# Fitting an antibody to a YlbF family regulator

The site on this YlbF family regulator poses a mixed chemical problem. Its helices carry many acidic side chains and a few lysines alongside tyrosines and aliphatic residues. A binder must cover the nonpolar surface without stripping water from charges and leaving them unpaired.

Target sequence: MKQLNHSLDYAKKINDYLLNLEVIKEYQKYEKIIHQDNKIIELEAKIKAYQKKIVNQKANQDENVVETIEEYQKIKNDFENHPIVVNYLYLKEEVDEILQSITSYINGQLLK

Starting antibody Fv: VH: EVTLKESGPALVKPTQTLTLTCTFSGFSLSRRGIGVGWIRQPPGKALEWLANIWSTDNKYYNPSLKNRLTISKDTSKNQVVLTMTNMDPVDTATYYCARIIYEGFDVWGQGTMVTVSS VL: DIQMTQSPSSLSASVGDRVTITCLASEDISLGLAWYQQKPGKAPKLLIYAAFNLKSGVPSRFSGSGSGTDYTLTISSLQPEDFATYYCQQYYTNLLTFGGGTKVEIK

A model of the two together, with the target as the first chain:
């Protein structure tokens, strides 16, 4: 359909503009780093292992679950405060705000 | 415009505790990923990182000075405070506060010279 | 903690020269590196972050390169206003470290 092809052309122009923004380039860089960094991958694996252990301990009424939760919270805090993770989440929030503002503008115009 | 300014005594006697205040404007410590740090520089020498405090109240200290440093914030006053105990003449330096974000220390105060002398 | 070894400690160069400063990390820092310029009597100024990215307002003659443990700051054509001391700094960990600095003197 001719209208669909024209709409996709304009969507591509918007996407090309967004991909050239510095904050979006930085977000993409950190997204790649966070998925390839061995220290972060190891922390995520530990988090998952502790989550599994806690679920099993609760199911078995294991009294040690309180100690395991405390250990888990320390590991989770280390992950969430790792500079790569902190920087990634900061940039992701900036990108989400840009995308949300575009969506909000379009919706506001359509409802007029 | 983001600005930071250091304040505190210019002269401290050996063994005394130094208290420095960083007052900032143009940003707040309201969002994860924003922090304030302290860096010092003895005359003619390299920069030395001292401490960071993040908006989440997570605090980090230079390991060689860990037992001497305490960092805190007052979000309502836009202030960060550093205390350093048991001052010695080797601690004579210019002390800077700076904002830290994903770019590193992107905005610095002008610095304050602290002399430790009898 | 991560040690940053910066070299050379000082250099002299002429206007127009290509200047290269290196920074070695004791372990992989995954591009978590910044470069600062400091002129006498002034606070440091951020030049480059994430190893490659020029801070807004920094002249394009400055560039960063490297990966893993080895990083480089390059000034492609040295200008009189580039007389300063340059520092690298890792921010890959929460225990931040600066390099020892490189003093650049104009002949």
């Amino acid at each position: 359909m001719k209208q669909l092809n024209h709409s996709l052309d304009y969507a591509k122009k918007i996407n090309d503009y967004l991909l050239n923004l510095e904050v979006i380039k930085e977000y993409q860089k950190y997204e790649k780093i966070i998925h390839q960094d061995n220290k972060i991958i190891e922390l995520e694996a530990k988090i998952k292992a502790y989550q599994k252990k806690i679920v099993n301990q609760k199911a078995n009424q294991d009294e040690n679950v309180v100690e395991t939760i405390e250990e888990y919270q320390k590991i989770k805090n280390d992950f969430e405060n790792h500079p790569i993770v902190v920087n990634y989440l900061y940039l992701k929030e900036e990108v989400d705000e840009i995308l949300q503002s575009i969506t909000s503008y379009i919706n506001g115009q359509l409802l007029k | 415009e983001v600005t930071l300014k250091e304040s505190g005594p210019a002269l401290v006697k050996p063994t005394q505790t130094l208290t420095l205040t960083c007052t900032f404007s143009g940003f707040s410590l309201s969002r994860r990923g924003i922090g304030v740090g302290w860096i010092r520089q003895p005359p003619g020498k390299a920069l030395e990182w001292l401490a960071n405090i993040w908006s989440t109240d997570n605090k980090y200290y230079n390991p060689s000075l860990k037992n001497r440093l305490t960092i805190s914030k007052d979000t309502s006053k836009n202030q960060v405070v550093l205390t350093m105990t048991n001052m010695d003449p080797v601690d004579t330096a210019t002390y800077y506060c700076a904002r830290i974000i994903y770019e590193g220390f992107d905005v610095w105060g002008q610095g304050t010279m602290v002399t430790v002398s009898s | 903690d991560i040690q940053m070894t910066q070299s050379p400690s000082s250099l002299s160069a002429s206007v127009g020269d290509r200047v290269t400063i290196t920074c070695l990390a004791s372990e992989d820092i995954s591009l978590g590196l910044a470069w600062y310029q400091q002129k006498p009597g002034k606070a440091p100024k951020l030049l480059i972050y994430a190893a490659f990215n020029l801070k807004s307002g920094v002249p394009s003659r400055f560039s960063g390169s490297g990966s893993g443990t080895d990083y480089t700051l390059t000034i492609s054509s040295l200008q009189p206003e580039d007389f300063a001391t340059y520092y690298c700094q890792q921010y890959y960990t929460n225990l931040l470290t600066f390099g020892g600095g490189t003093k650049v003197e104009i002949k």

Nothing here is measured: every structure and every effect on binding is a computed prediction. Residues are numbered sequentially along each chain, without an antibody numbering scheme, and VH and VL mark the binder's heavy and light variable domains. Each round edits the current lead, initially the starting design, and is judged against it.

## Round 1: VL position 94

The first swap is VL asparagine 94 to serine, in CDR-L3. The starting design has no reliable placement on the target, so the asparagine's partners are unknown.

Think of this swap as a predicted downgrade to binding. Serine stays polar but has less reach, which may matter here. Asparagine stays.

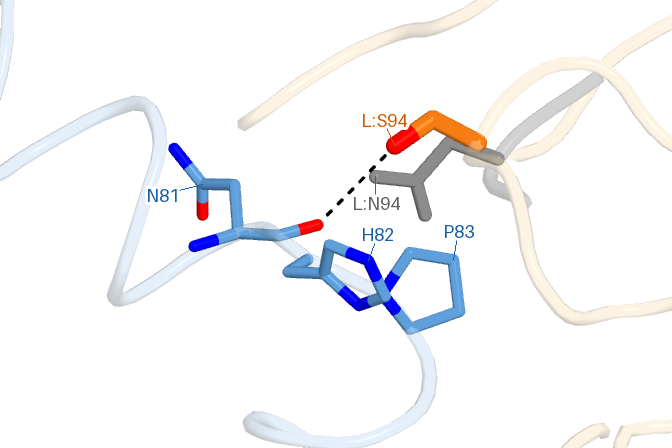
VL asparagine 94 (gray) to serine (orange), with target Asn81, His82 and Pro83 in blue. Each close-up shows one of several predicted models, with close polar atoms joined by dashes; some don't hold up in repeat predictions, and the text doesn't count them.

## Round 2: VL position 92

Also in CDR-L3, the swap is VL tyrosine 92 to lysine. The ring has no dependable contacts to inspect.

The lysine variant is predicted to bind the target worse and is set aside. A flexible, charged chain may be a poor substitute for a broad aromatic surface.

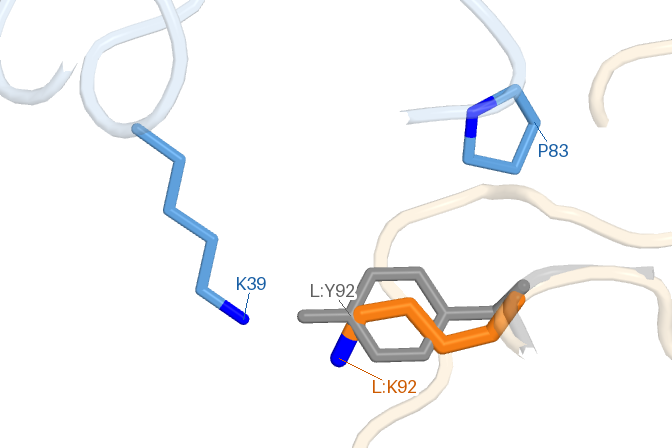
VL tyrosine 92 to lysine, with the old binder laid onto the new pose near target Lys39 and Pro83.

## Round 3: VH position 102

In CDR-H3, VH tyrosine 102 to glutamate replaces another ring whose partners are uncertain.

Modelled engagement of the target wanes, so tyrosine is kept. Losing the ring and adding negative charge against an acidic target are both plausible costs.

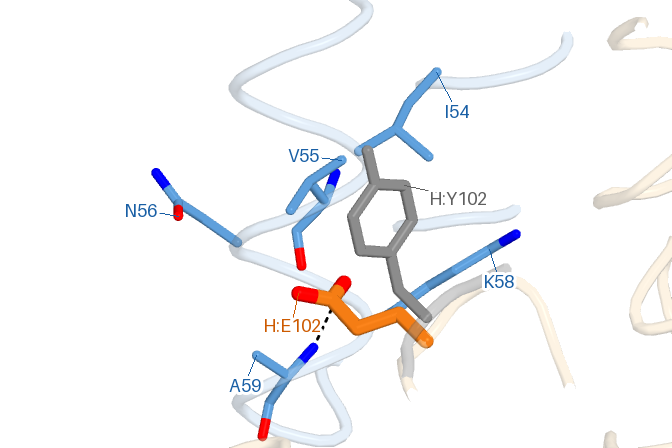
VH tyrosine 102 to glutamate, with the old binder laid onto the new pose near target Ile54, Val55, Asn56, Lys58 and Ala59.

## Round 4: VH position 58 and VL position 94

This round pairs VH asparagine 58 to glycine, in CDR-H2, with VL asparagine 94 to glycine. Neither amide has an assignable contact.

With both glycines in place, the binder is expected to hold the target more loosely, and the pair is dropped. Extra loop flexibility could contribute, but neither swap can be blamed individually.

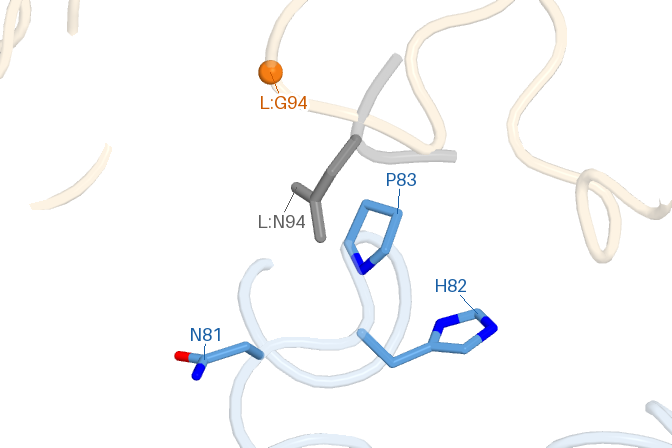
VL asparagine 94 to glycine, beside target Asn81, His82 and Pro83.

## Round 5: VH position 58

VH asparagine 58 to aspartate keeps nearly the same shape while adding a negative charge, in surroundings that remain uncertain.

The prediction makes this a looser binder than the current lead, which stands. Repulsion from the target's acids is one possible cause.

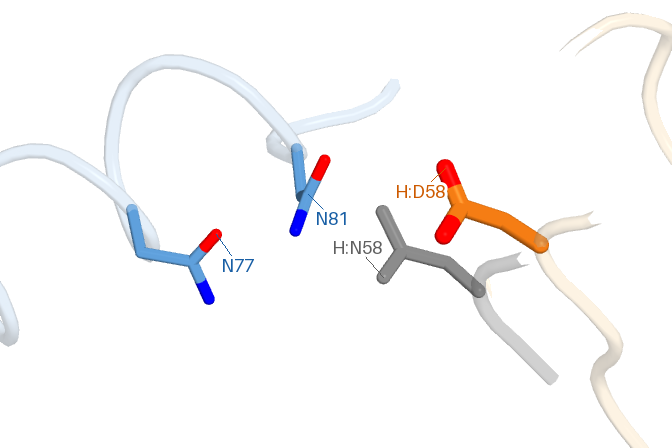
VH asparagine 58 to aspartate, with target Asn77 and Asn81.

## Round 6: VL position 94

VL asparagine 94 to valine trades an amide with no established partner for a branched, nonpolar group.

Should the binder carry this valine, its computed affinity falls, so the swap is discarded. The loop may accommodate branching near the backbone poorly, though no contacts confirm this.

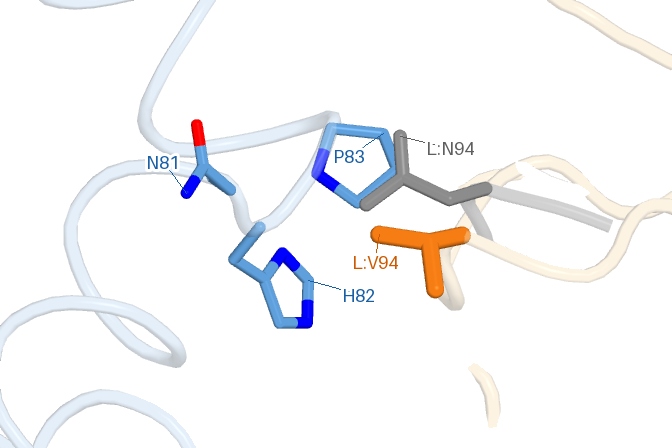
VL asparagine 94 to valine, near target Asn81, His82 and Pro83.

## Round 7: VH position 32

In CDR-H1, VH arginine 32 to glycine removes a long, positive side chain whose contacts are unresolved.

Count this as a downgrade to predicted binding. Arginine's charge and hydrogen bond donors may suit an acidic target, and it remains in the lead.

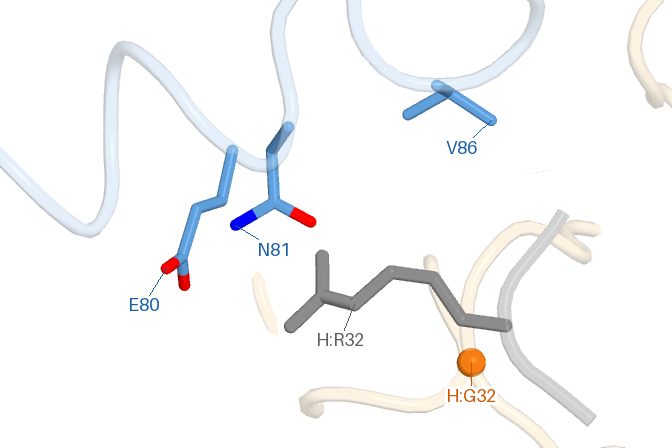
VH arginine 32 to glycine, with target Glu80, Asn81 and Val86.

## Round 8: VH position 58

VH asparagine 58 to tyrosine puts a large ring in CDR-H2, again without a trustworthy view of what the amide touches.

The tyrosine variant probably binds worse, according to the model. Asparagine stays, having outranked both an acid and a ring for reasons the structures leave open.

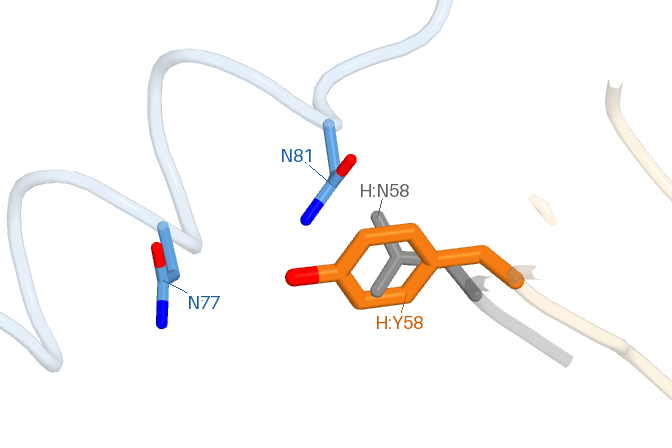
VH asparagine 58 to tyrosine, beside target Asn77 and Asn81.

## Round 9: VH position 103

VH glutamate 103 to leucine removes a negative charge with no known partner from CDR-H3.

Predicted engagement of the target persists about unchanged, and the lead keeps its glutamate. Simply removing this acid appears insufficient to help in the starting design.

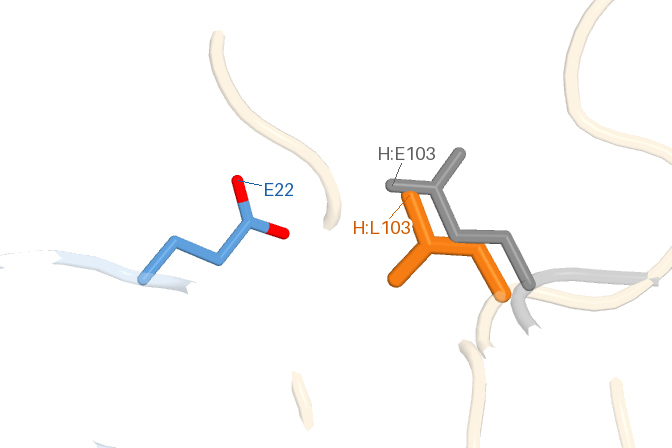
VH glutamate 103 to leucine, with target Glu22.

## Round 10: VL positions 93 and 94

Two CDR-L3 neighbors with undefined contacts change together: VL threonine 93 to valine and VL asparagine 94 to tryptophan.

Once both are in, the binder is expected to bind about as before, and neither is carried forward. Position 94 can thus lose its asparagine in at least one combination, although one swap might be offsetting the other.

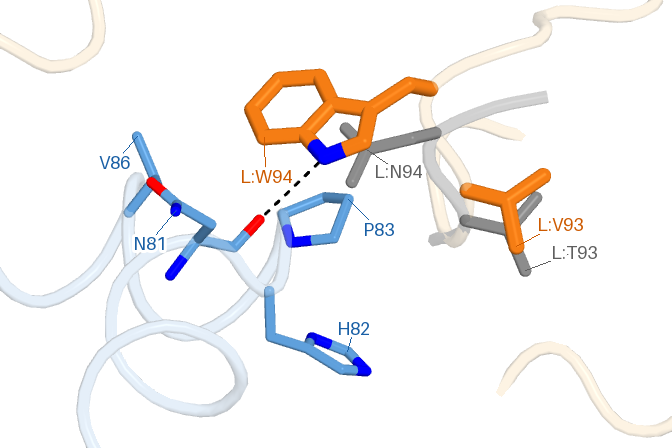
VL threonine 93 to valine and asparagine 94 to tryptophan, with target Asn81, His82, Pro83 and Val86.

## Round 11: VL positions 30 and 91

VL serine 30 to tyrosine, in CDR-L1, accompanies VL tyrosine 91 to glutamate, in CDR-L3. Neither original residue can be placed securely against the target.

The pair likely makes a looser binder, by prediction, and is dropped. Added bulk, a lost ring or the new acid could each be responsible.

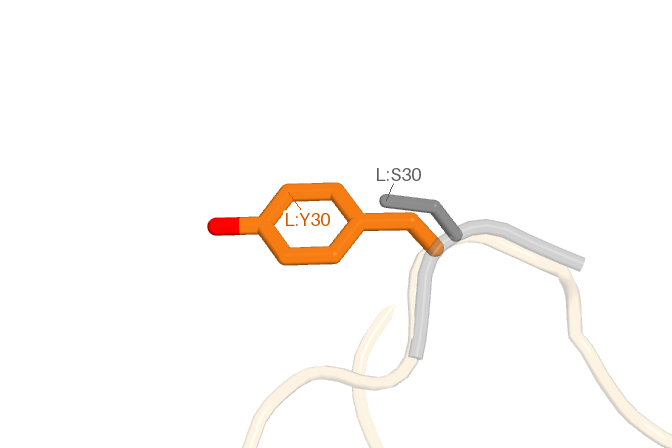
VL serine 30 to tyrosine, with the old binder laid onto the new pose and no target residue close enough to draw.

## Round 12: VL position 53

In CDR-L2, VL asparagine 53 to glycine deletes a side chain whose surroundings are uncertain.

Should the binder carry this glycine, its predicted affinity rises, and the variant becomes the current lead. The complex now has a credible pose, in which VL Gly53 only grazes target Lys29. So faint a contact hardly explains the gain. Removing the amide may relieve crowding or let the loop adopt a more suitable shape.

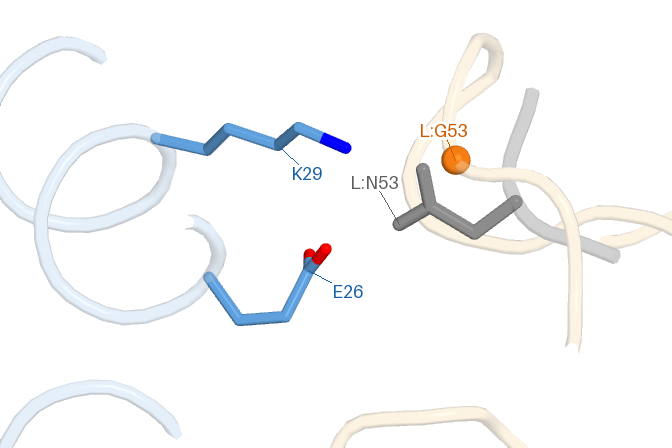
VL asparagine 53 to glycine, near target Glu26 and Lys29.

## Round 13: VH position 31

The swap is VH arginine 31 to lysine, in CDR-H1. In the current lead, the arginine rests against target Tyr90 and Glu94 and forms salt bridges with Glu93, Glu94 and Glu97.

Think of this as a neutral swap for predicted binding. Lysine still lies against target Tyr90 and pairs with Glu94 and Glu97, though no longer with Glu93. A long, positive side chain seems to be the main requirement. The lead retains arginine.

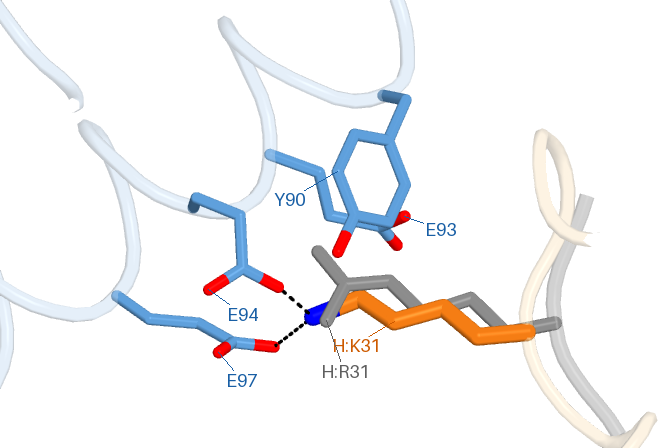
VH arginine 31 to lysine, with target Tyr90, Glu93, Glu94 and Glu97.

## Round 14: VL positions 49 and 92

This round combines VL tyrosine 49 to glutamine, in the framework, with VL tyrosine 92 to serine. The first tyrosine touches and hydrogen bonds to target Glu26. The second hydrogen bonds to target Asp37 and nestles against Asp37, Lys39, His82 and Ile84.

The double variant is predicted to bind far worse and is rejected. It no longer settles reliably on the target. Smaller polar groups probably cannot match tyrosine's combination of packing and hydrogen bonding, but each position's share of the loss is unknown.

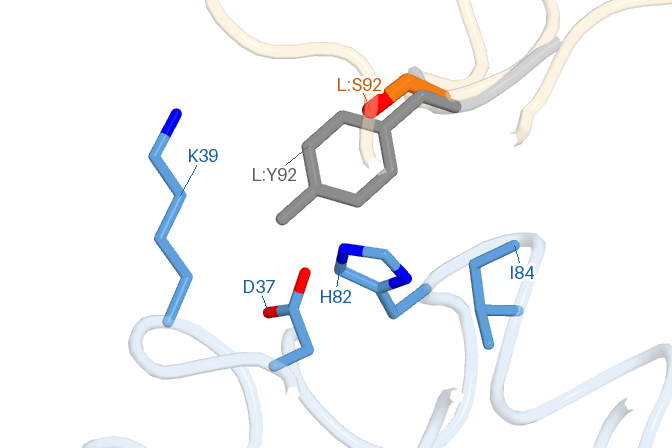
VL tyrosine 92 to serine, with the variant laid onto the earlier design's pose beside target Asp37, Lys39, His82 and Ile84.

## Round 15: VH position 31

VH arginine 31 to leucine places a nonpolar group where the lead meets target Tyr90 and bridges to Glu93, Glu94 and Glu97.

Computed engagement of the target wanes sharply, and the pose becomes uncertain. Leucine cannot form salt bridges, and since lysine is tolerated, the likely need is a positive charge that reaches the glutamates. Arginine stays.

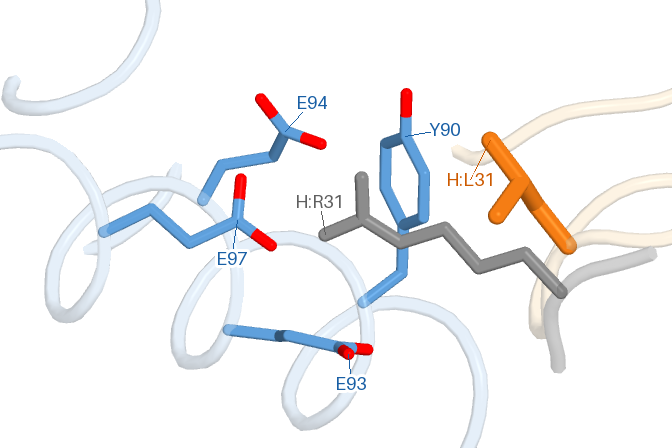
VH arginine 31 to leucine, with target Tyr90, Glu93, Glu94 and Glu97.

## Round 16: VL position 32

In CDR-L1, the swap is VL glycine 32 to methionine. The glycine makes only glancing contact with target Ile84.

With methionine in place, the binder is predicted to grip the target far more tightly, making this the current lead. VL Met32 packs against target Tyr30, Pro83 and Ile84, probably filling a nonpolar space that glycine leaves empty.

Other contacts shift too. VL Tyr49 moves its hydrogen bond from target Glu26 to Glu22, VH Tyr102 loses a backbone hydrogen bond to target Tyr30, and VL Leu31 leaves target Ile33. The new packing apparently outweighs these losses.

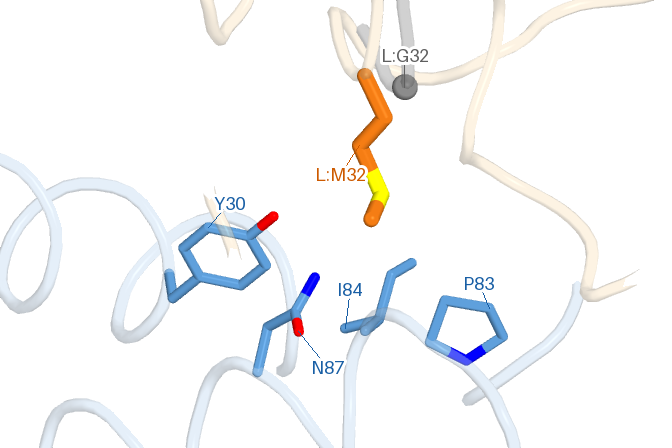
VL glycine 32 to methionine, with target Tyr30, Pro83, Ile84 and Asn87.

## Round 17: VL position 32

VL methionine 32 to phenylalanine replaces the flexible chain lying against target Tyr30, Pro83 and Ile84 with a rigid ring.

The model makes this a far looser binder than the current lead, so methionine stays. Phenylalanine keeps target Tyr30 and Ile84 and reaches Ile33, but loses Pro83. Elsewhere, VH Arg31 stops packing against target Glu94. Methionine and phenylalanine are both nonpolar, so shape probably decides: a chain can bend into a space where a ring may push the partners out of alignment.

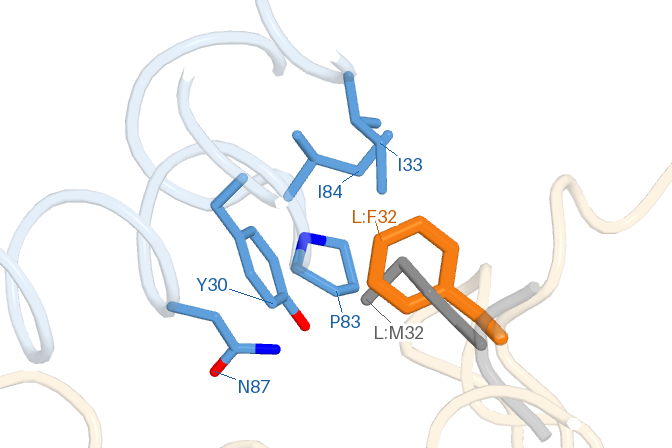
VL methionine 32 to phenylalanine, with target Tyr30, Ile33, Pro83, Ile84 and Asn87.

## Round 18: VH position 103 and VL position 52

VH glutamate 103 to lysine comes with VL phenylalanine 52 to aspartate, in CDR-L2. Neither original residue touches the target consistently.

Should the binder carry both, its expected affinity rises, and the pair joins the lead. VH Lys103 packs against target Glu22 and forms a salt bridge with it, while VL Asp52 pairs with target Lys29. VL Leu31 regains target Ile33, VL Tyr49 now leans on target Glu22, and the VL Ala50 backbone hydrogen bonds to target Lys29. Matching local charges is the likely benefit, though neither swap can claim it alone.

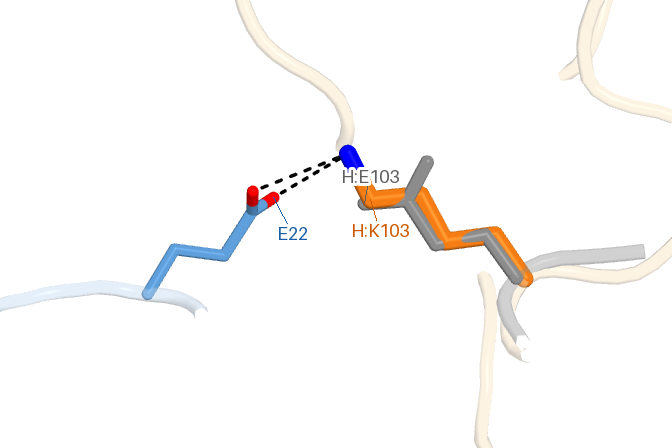
VH glutamate 103 to lysine, with target Glu22.

## What this target wants

The best design overall is the round 18 variant, predicted to bind far better than the start and with a confidently modelled interface. It carries VH glutamate 103 to lysine, VL glycine 32 to methionine, VL phenylalanine 52 to aspartate and VL asparagine 53 to glycine.

Final sequence: VH: EVTLKESGPALVKPTQTLTLTCTFSGFSLSRRGIGVGWIRQPPGKALEWLANIWSTDNKYYNPSLKNRLTISKDTSKNQVVLTMTNMDPVDTATYYCARIIYKGFDVWGQGTMVTVSS VL: DIQMTQSPSSLSASVGDRVTITCLASEDISLMLAWYQQKPGKAPKLLIYAADGLKSGVPSRFSGSGSGTDYTLTISSLQPEDFATYYCQQYYTNLLTFGGGTKVEIK

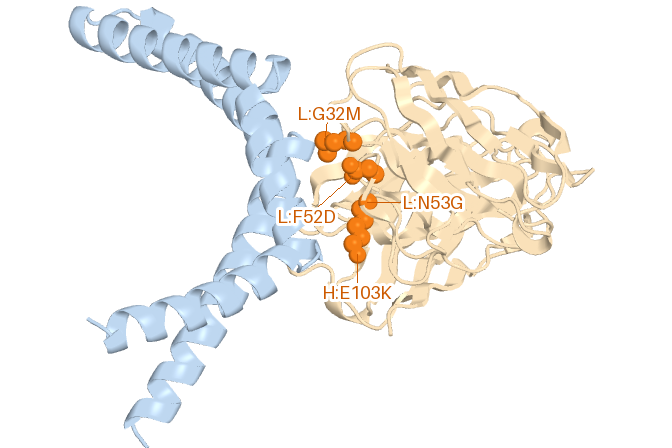
The whole final complex, with the target pale blue, the binder pale orange and the side chains that differ from the start as orange spheres.

The predictions favor a flexible, nonpolar side chain at VL 32, where methionine fits target Tyr30, Pro83 and Ile84, and a glycine at VL 53. Tyrosines supply much of the remaining packing: VL Tyr49 against target Glu22 and Glu26, VL Tyr92 against target Asp37, His82 and Ile84, and VH Tyr102 against target Glu26, Asn87, Tyr90 and Leu91.

They also favor charges matched to their immediate neighbors. Arginine or lysine suits VH 31, facing target Glu94 and Glu97. VH Lys103 and VL Asp52, supported only as a pair, meet target Glu22 and Lys29. VH Arg32 and VL Asn94 add hydrogen bonds around target Asn81.

The predictions argue most strongly against leucine at VH 31, phenylalanine at VL 32, and replacing VL Tyr49 and Tyr92 together with smaller polar residues. Nonpolar bulk appears to help where its shape fits, and even this acidic site can accommodate a binder's acid where a target lysine is within reach.